The target was a HigB family toxin of a type II toxin-antitoxin system from Paraburkholderia.

Target sequence: MFSARTSARTFDADHFKESVAGLIKRHPGARSALLTWYSLAQACLAYGHNDLKQTFAGVDYVPPQYTVFDVGGNRFRIVAAIHYNRQSLFVRHVLTHAEYDLWTRKNLNS

Starting nanobody, numbered sequentially along the chain: QVQLQESGGGLVQAGGSLRLSCAASGNIDRRSAMGWYRQAPGKEREFVAAINYNGRTNYADSVKGRFTISRDNAKNTVYLQMNSLKPEDTAVYYCASLANNYWGQGTQVTVSS

Here is the predicted structure of the unmutated complex.
């Protein structure tokens, strides 16, 4: 249902690959958490934010455009843009908790 | 705590059918979507099918039209009807309660040519 699009768009695909590879090298435990998340995203059938909770335990909406997933026991965040009408999920960032705090200051508060 | 018990796996000839069952026991969150995944030797686990608590379904492209997921909420049981089986469907099949992150032990499906 959701097409988890990390490779469908040139810029987003390259950004995701760089972010995931570096994070996994520095935090090997992230690999398992990211693969589990990807497996859940493939199964996910949602037409709005509240539907996501059938599949994802830790998920928040960050207005106006982001959905943020807690993964790996709150150690990591996946920042995504979800287009429910097209059933597309674009991974924008994969961050540690500290990197996410910095990201929010730079992108949501400035 | 939740236990998921798969059954119905086995050996079948190509073109045949099998029906997998997944019985959930324990204190299950009935609002969780239920899914089937599979893992062939040397491969990563892949998504097969999922069903929401309101009965909506989702399928991997490789099984669409051949497999049907269904759910009996009164019995806390999820089924996977697998028709027109192919050798590439050979794998261990796992049932999952997605929002709760509970997984069964798996049941082997082997499709011979």
């Amino acid at each position: 249902m959701f097409s988890a699009r990390t490779s469908a768009r040139t810029f987003d695909a390259d950004h995701f690959k760089e972010s995931v590879a570096g994070l996994i090298k520095r935090h090997p435990g992230a690999r398992s958490a990211l693969l589990t998340w990807y497996s859940l995203a493939q199964a996910c059938l949602a037409y709005g934010h509240n539907d996501l909770k059938q599949t994802f335990a830790g998920v928040d909406y960050v207005p106006p455009q982001y959905t943020v997933f807690d993964v790996g026991g709150n150690r990591f965040r996946i920042v995504a843009a979800i287009h429910y009408n097209r059933q597309s999920l674009f991974v924008r960032h994969v961050l540690t908790h500290a990197e996410y705090d910095l990201w929010t200051r730079k992108n949501l508060n400035s | 705590q939740v236990q998921l018990q798969e059954s119905g796996g086995g050996l079948v000839q190509a073109g045949g059918s099998l029906r997998l069952s997944c019985a959930a026991s324990g204190n299950i969150d009935r609002r969780s979507a239920m899914g089937w995944y599979r893992q062939a030797p040397g491969k990563e686990r892949e998504f097969v099918a999922a069903i929401n608590y309101n009965g909506r379904t989702n399928y991997a492209d490789s099984v669409k039209g051949r497999f049907t997921i269904s759910r009996d909420n009164a019995k806390n049981t999820v089924y996977l009807q697998m028709n027109s089986l192919k050798p590439e469907d050979t794998a261990v099949y796992y049932c999952a309660s997605l929002a709760n992150n509970y997984w069964g032990q798996g049941t082997q499906v082997t499709v011979s040519s």

The structures and binding effects here all came from model predictions, so experiments might show something different.

The first mutant, R31G, was expected to be a much weaker binder than the starting design. The nanobody's Arg31, in CDR1, had only grazed the toxin's Gln54, yet with glycine there the model could not settle on a complex. So faint a contact did not explain the loss, although glycine may have made the loop too flexible. Arg31 stayed.

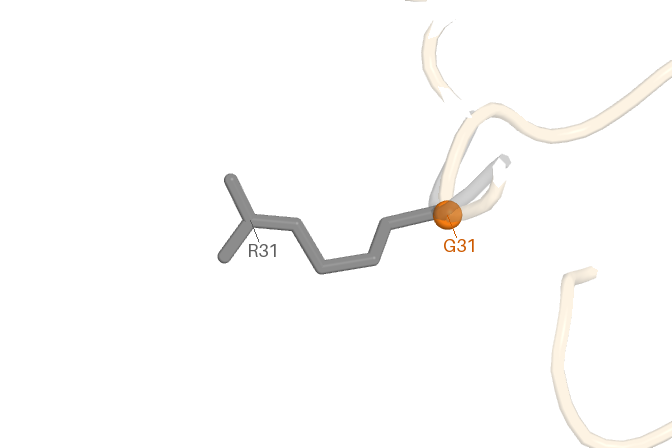
R31G laid onto the earlier pose, with no target residue near enough to draw; close-ups show old side chains in gray, new ones in orange and target residues in blue. In every panel, a dashed line is a polar contact in that particular model; the text follows the consensus of the predictions, so the two can differ.

A33Q+A99S was expected to be a stronger binder, and it became the running best. The nanobody's Ala33 in CDR1 and Ala99 in CDR3 had both made backbone-to-backbone hydrogen bonds with the toxin's Gln54, and those survived. The longer Gln33 added hydrogen bonds to the toxin's Thr55 and the backbone of its Ala43, while Ser99 lay against Gln54 and Thr55 just as alanine had. In CDR2, Asn52 lost its hold on the toxin's Leu45 and Gln54, and Asn58 traded a hydrogen bond to Met1 for packing against Leu45. The glutamine's reach was a plausible source of the gain, but neither mutation was tested alone.

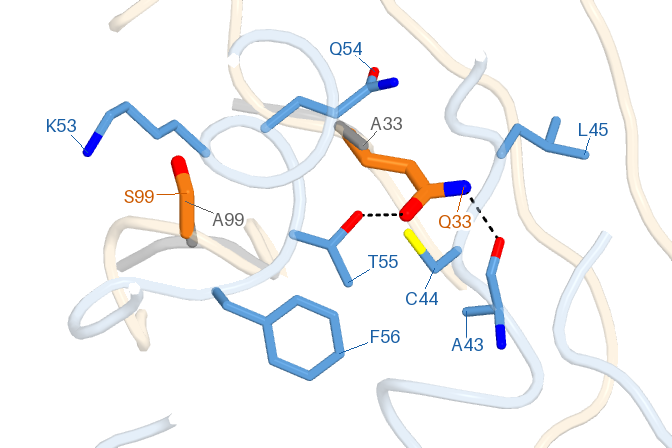
A33Q+A99S, with the target's Ala43, Leu45, Gln54 and Thr55.

With N100T, the prediction was again for a stronger binder. Neither asparagine nor threonine at this CDR3 position kept steady contact with the toxin, though the nanobody's Asn52 regained its packing against the toxin's Gln54. Any benefit was probably indirect, perhaps from a branched side chain restraining the loop. Thr100 joined the running best.

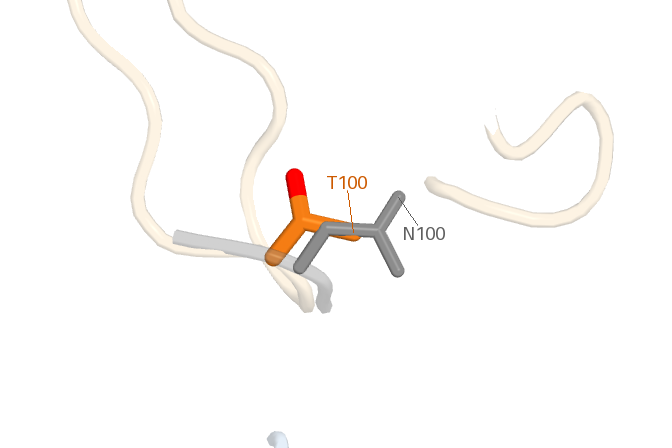
N100T, with no target residue near enough to draw.

Next door, N101L was expected to give a much weaker binder and was dropped. The nanobody's Asn101 had no lasting contact with the toxin, and the leucine mutant could not be placed with confidence. No lost contact accounted for that; a hydrophobic side chain may simply have had nowhere to settle with CDR3 arranged as it was.

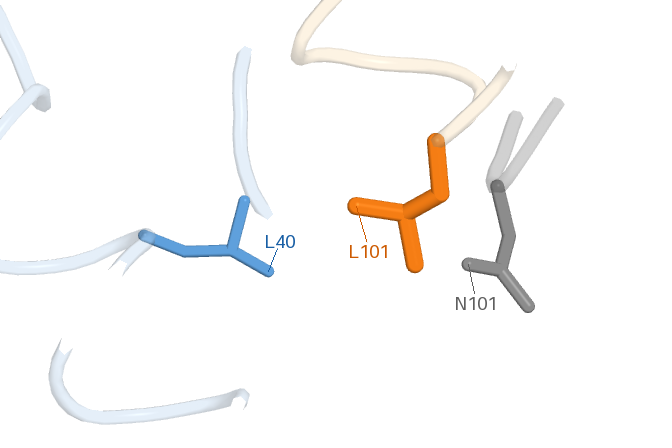
N101L, with the target's Leu40.

S32Y+Y53R+N58S+Y59L was predicted to bind far more weakly than the running best. In CDR2, Tyr53 had rested on the toxin's Gln54, and Asn58 had packed against Met1 and Leu45 while hydrogen bonding to the backbone of Ala43. The nanobody's Ser32 and Tyr59 had been marginal contacts. No reliable complex emerged, and the blame could not be divided among the mutations, so all were discarded.

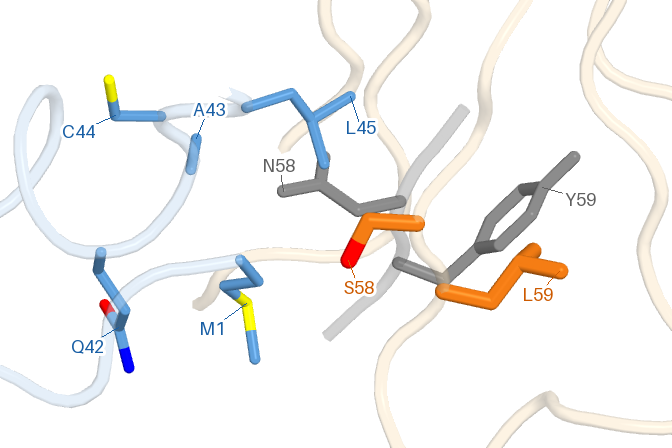
The N58S and Y59L mutations, with the target's Met1, Gln42, Ala43 and Leu45.

Y59H was expected to bind about as well as the running best. Histidine at this CDR2 position brushed the toxin's Met1 as lightly as tyrosine had, suggesting that the choice of ring mattered little at the edge of the site. Tyr59 remained.

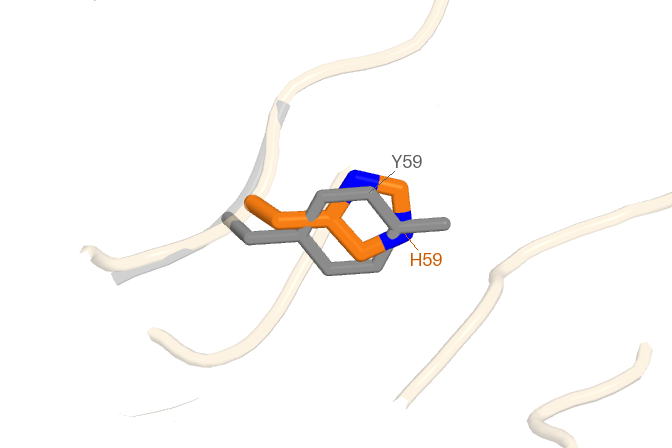
Y59H, with no target residue near enough to draw.

For S99D, the expectation was a much weaker binder. The nanobody's Ser99 had sat against the toxin's Gln54 and Thr55, with a hydrogen bond to the Gln54 backbone, and aspartate left no dependable pose. This close to the toxin's main chain, a carboxylate would probably be crowded, stripped of water and repelled by carbonyl oxygens. Serine was retained.

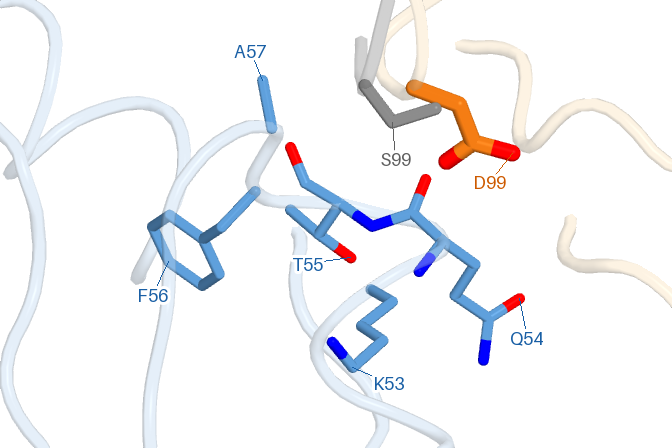
S99D laid onto the earlier pose, with the target's Gln54, Thr55, Phe56 and Ala57.

Q33L was also expected to be a far weaker binder. The nanobody's Gln33 had bridged the toxin's Ala43 on one helix and Gln54 and Thr55 on another, and with leucine the model found no convincing arrangement. Leucine has similar bulk but no side-chain hydrogen bonds. Since the smaller alanine had been tolerated, the likely lesson was that a side chain this large had to satisfy the polar groups it covered. Gln33 stayed.

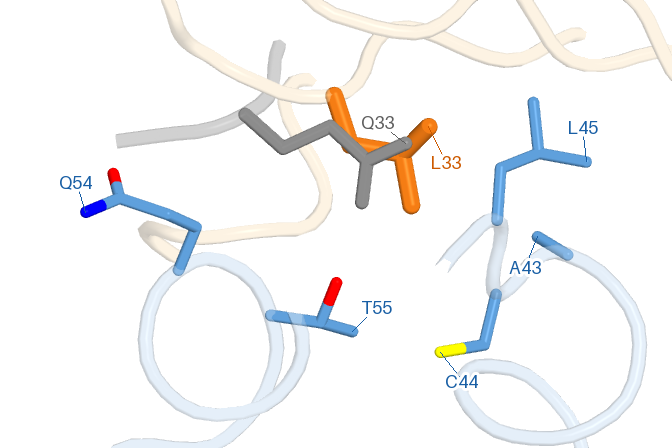
Q33L, with the target's Ala43, Leu45, Gln54 and Thr55.

N52T+S99E came out as a much weaker predicted binder and was set aside. The nanobody's Asn52 had lain against the toxin's Leu45 and Gln54, and Ser99 against Gln54 and Thr55; the mutant had no well-defined position at all. Glutamate at 99 may have met the same trouble as aspartate, but the threonine could also have contributed.

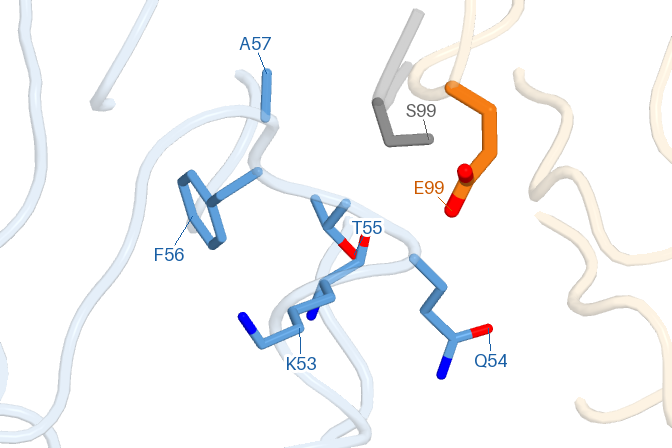
The S99E mutation laid onto the earlier pose, with the target's Gln54, Thr55, Phe56 and Ala57.

A far weaker binder was also expected from S32D+N52E+Y53D+T57D, which was not kept. The nanobody's Asn52 and Tyr53 had both packed against the toxin's Gln54, while Ser32 barely reached that residue and Thr57 barely reached Leu45. The acidic mutant could not be docked reliably. Its clustered negative charges may have repelled each other and the toxin's nearby Asp51, though no single mutation could be held responsible.

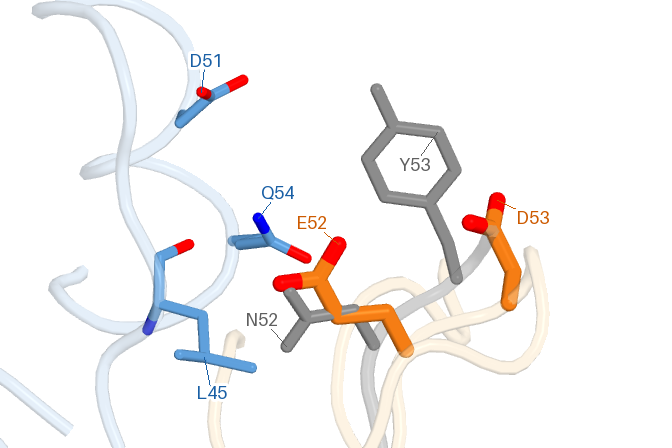
The N52E and Y53D mutations laid onto the earlier pose, with the target's Leu45, Asp51 and Gln54.

L98M was expected to be a much weaker binder. In CDR3, Leu98 had packed against the toxin's Leu40 and Thr55. Methionine kept both and reached Ala43, and the nanobody's Gln33 gained packing and a hydrogen bond at the toxin's Leu45. The added contacts did not explain the outcome, and were a warning against judging a design by contacts alone. Leu98 stayed in the running best.

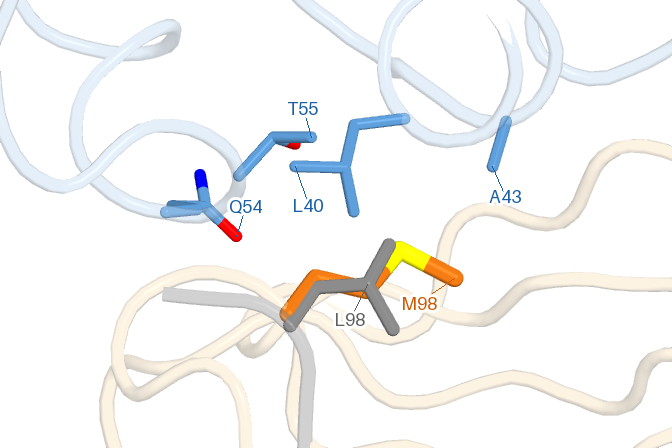
L98M, with the target's Leu40, Ala43, Gln54 and Thr55.

Y59P was expected to be a stronger binder and became the running best. The nanobody's Tyr59 had only skimmed the toxin's Met1, and proline made no steady contact, so the interface offered no explanation. Because proline restricts the backbone, it may have steadied the end of CDR2 in a way that tyrosine and histidine could not.

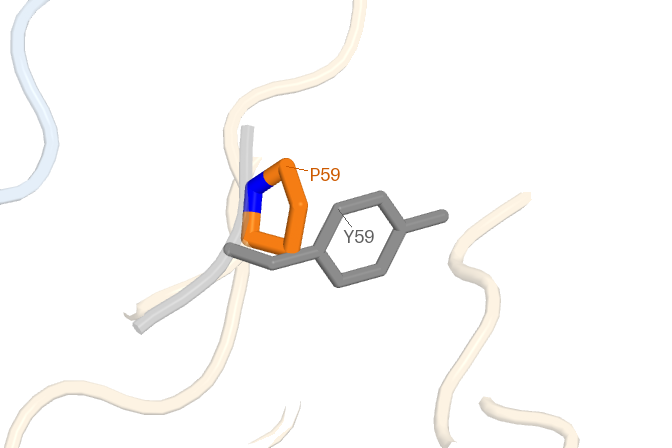
Y59P, with no target residue near enough to draw.

The prediction for L98W was a much weaker binder. Tryptophan kept leucine's contacts with the toxin's Leu40 and Thr55, spread onto Ala43, Cys44 and Phe56, and hydrogen bonded to the Leu40 backbone. But the nanobody shifted. Its Gln33 picked up the toxin's Leu45 while losing Gln54 altogether, along with the hydrogen bond to Thr55. The large ring seemed to suit this hydrophobic patch, but at a cost that the rest of this design did not repay. It was not adopted.

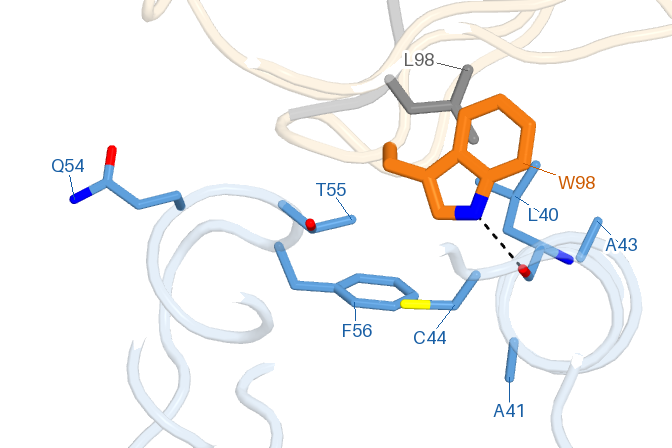
L98W, with the target's Leu40, Ala43, Cys44, Thr55 and Phe56.

S32R+N52T+Y53L+S99N was expected to bind far more weakly, leaving the running best unchanged. All of these nanobody positions had bordered the toxin's Gln54: Ser32 faintly, Asn52 and Tyr53 with packing and hydrogen bonds around Leu45 and Gln54, and Ser99 against Gln54 and Thr55. The mutant yielded no trustworthy complex. Asparagine may have been too large for position 99, but its effect could not be separated from the others.

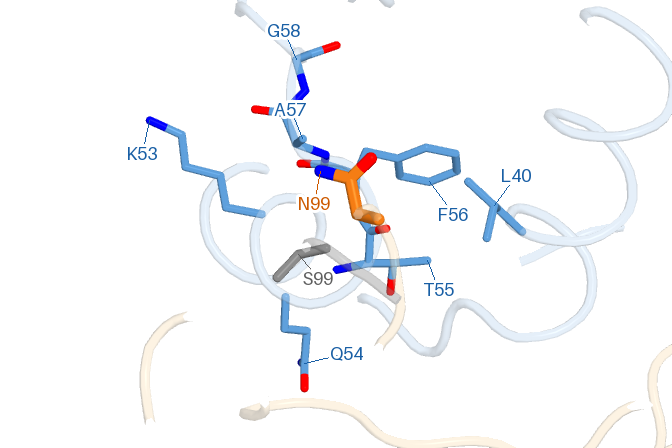
The S99N mutation laid onto the earlier pose, with the target's Gln54, Thr55, Phe56 and Ala57.

L98W+S99A+N101L+Y102W, all in CDR3, was expected to be a stronger binder, and it became the running best. Trp98 again covered the toxin's Leu40, Ala43, Cys44, Thr55 and Phe56, with its hydrogen bond to the Leu40 backbone. Again the pose shifted, and the nanobody's Gln33 gave up its hydrogen bonds to Gln54 and Thr55 for one to the Leu45 backbone.

This time, though, other contacts formed. Where Ser99 had merely rested on the toxin, Ala99 paired its backbone with those of Thr55 and Ala57. Leu101 reached the toxin's Trp37 and Phe56, which asparagine had not, while Trp102 only grazed Leu40. The nanobody's Tyr53 also gained a hydrogen bond to the toxin's Asp51, and its Tyr37 met Leu40. L98W and N101L had each been predicted to weaken binding alone, so the mutations appeared to depend on one another. Perhaps the tryptophan set a new pose and its neighbors made that pose worthwhile.

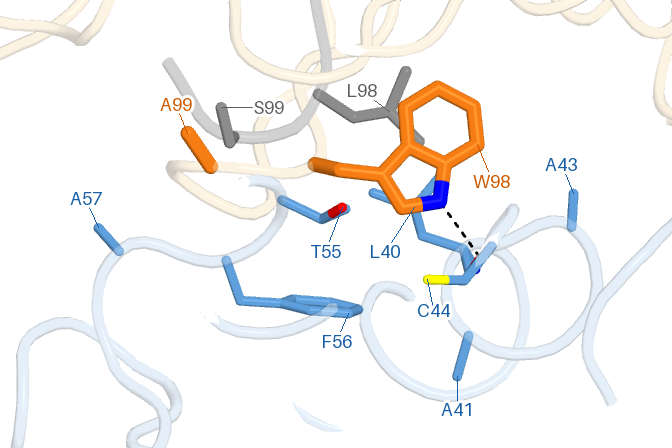
The L98W and S99A mutations, with the target's Leu40, Ala43, Cys44, Thr55, Phe56 and Ala57.

L101F was expected to be a much weaker binder than this new running best. Phenylalanine kept leucine's contacts with the toxin's Trp37 and Phe56 and added Leu40, and the nanobody's Phe47 picked up the toxin's Met1. The contacts gave no clear reason for the drop, though a larger, rigid ring may have fitted less comfortably among the toxin's aromatic side chains. Leu101 stayed.

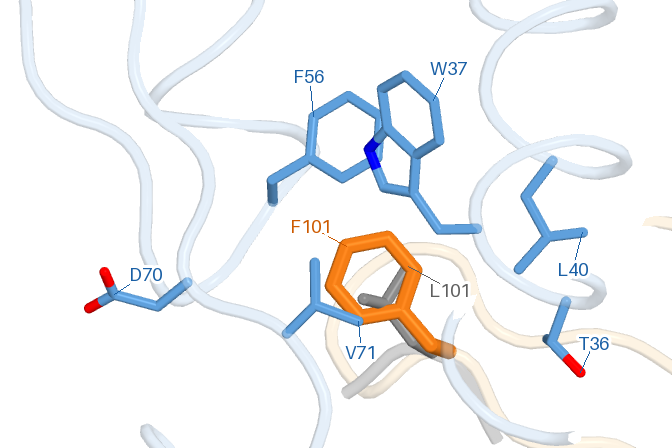
L101F, with the target's Trp37, Leu40 and Phe56.

S32N+Q33K+Y53L+W98M was likewise predicted to be a far weaker binder and was rejected. It replaced the nanobody side chains that hydrogen bonded to the toxin's backbone at Thr55 (Ser32), Ala43 and Leu45 (Gln33), and Leu40 (Trp98), as well as Tyr53, the partner of the toxin's Asp51. It also removed the broad packing of the tryptophan ring. The model could no longer place the nanobody with assurance, and any of these losses might have contributed.

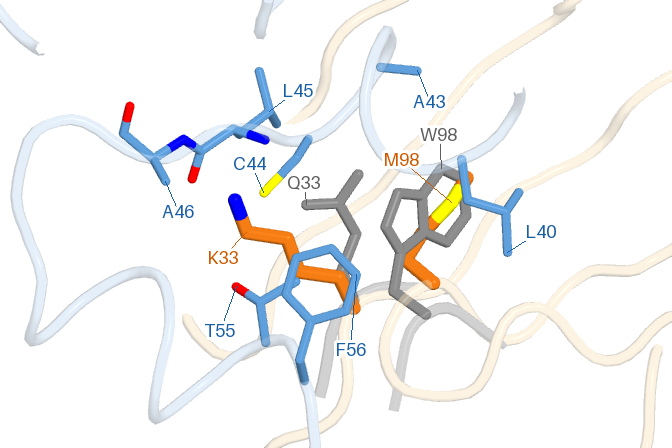
The Q33K and W98M mutations laid onto the earlier pose, with the target's Leu40, Ala43, Leu45, Thr55 and Phe56.

N52D left the expected binding essentially unchanged. Aspartate, nearly the same shape as asparagine, lay against the toxin's Leu45 in the same way. A negative charge thus seemed tolerable at this CDR2 position without offering anything, and the running best kept Asn52.

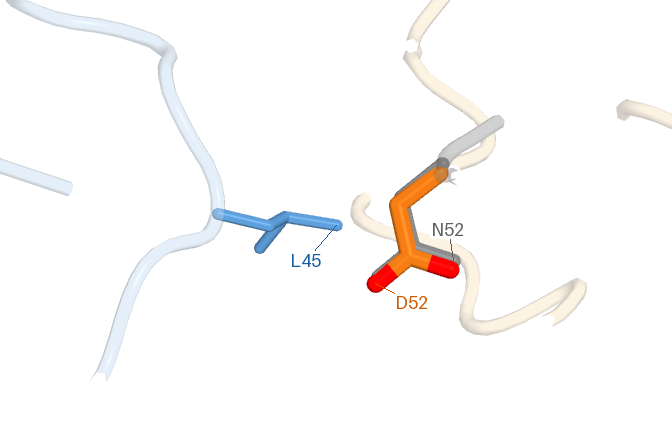
N52D, with the target's Leu45.

N52W+N58S was expected to be a much weaker binder and was not carried forward. Both CDR2 positions stayed in touch with the toxin's Leu45, and Trp52 also reached Asp51 and hydrogen bonded to Thr55. However, the nanobody's Tyr53 lost both its packing and its hydrogen bond with Asp51. The bulky ring may have displaced a more useful neighbor, although the serine's part was not isolated.

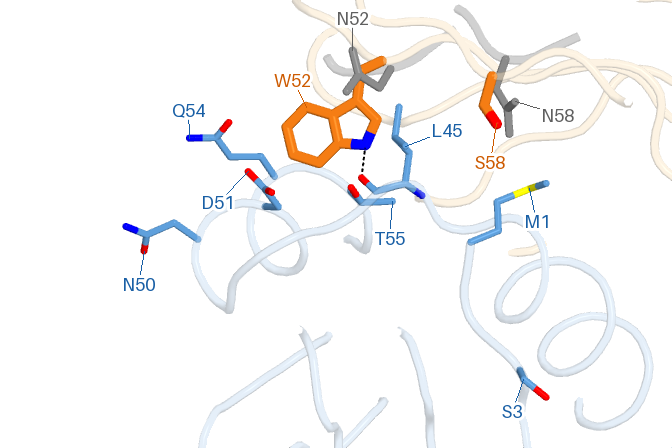
N52W+N58S, with the target's Leu45, Asp51, Gln54 and Thr55.

The best design overall carried A33Q+Y59P+L98W+N100T+N101L+Y102W, with position 99 back at its original alanine. It was expected to be a much stronger binder than the starting nanobody, and its interface was modelled with confidence.

Final sequence: QVQLQESGGGLVQAGGSLRLSCAASGNIDRRSQMGWYRQAPGKEREFVAAINYNGRTNPADSVKGRFTISRDNAKNTVYLQMNSLKPEDTAVYYCASWATLWWGQGTQVTVSS

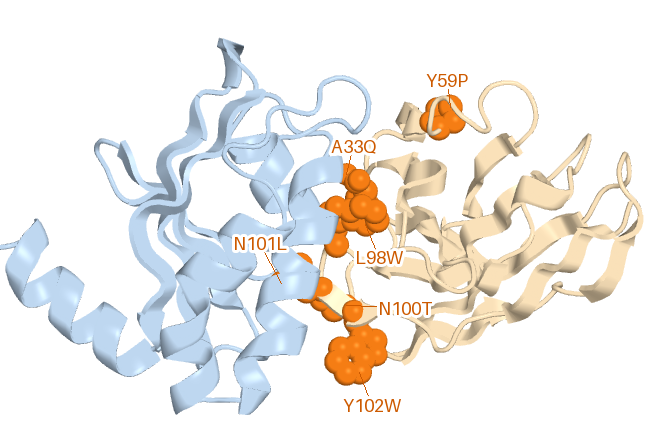
The whole final complex, with the target in pale blue, the nanobody in pale orange and side chains that differ from the start as orange spheres.

What the predictions favored against this toxin was a hydrophobic core flanked by hydrogen bonds to exposed backbone. The nanobody's Trp98 and Leu101 covered the patch around the toxin's Trp37, Leu40, Cys44 and Phe56, and were favored only as part of a combined CDR3 change. Position 99 did best with a small, uncharged residue, and alanine there paired with the backbone of the toxin's Thr55 and Ala57.

Around that core, the favored design had polar side chains: Gln33 for the toxin's backbone at Ala43 and Leu45, Ser32 for that of Thr55, and Tyr53 for Asp51. The nanobody's compact Asn52 and Asn58 rested on Leu45, while its framework residues Tyr37, Phe47 and Trp103 lay along the toxin's helix from Thr36 to Ala43. Pro59 and Thr100 were favored without steady contact.

The predictions argued against glycine at the nanobody's position 31, leucine at 33, an acid at 99, phenylalanine at 101, and methionine or tryptophan at 98 as a lone change. Less certainly, they also disfavored clustered acids in CDR2 and a bulky residue at 52 that could pull Tyr53 away from the toxin's Asp51.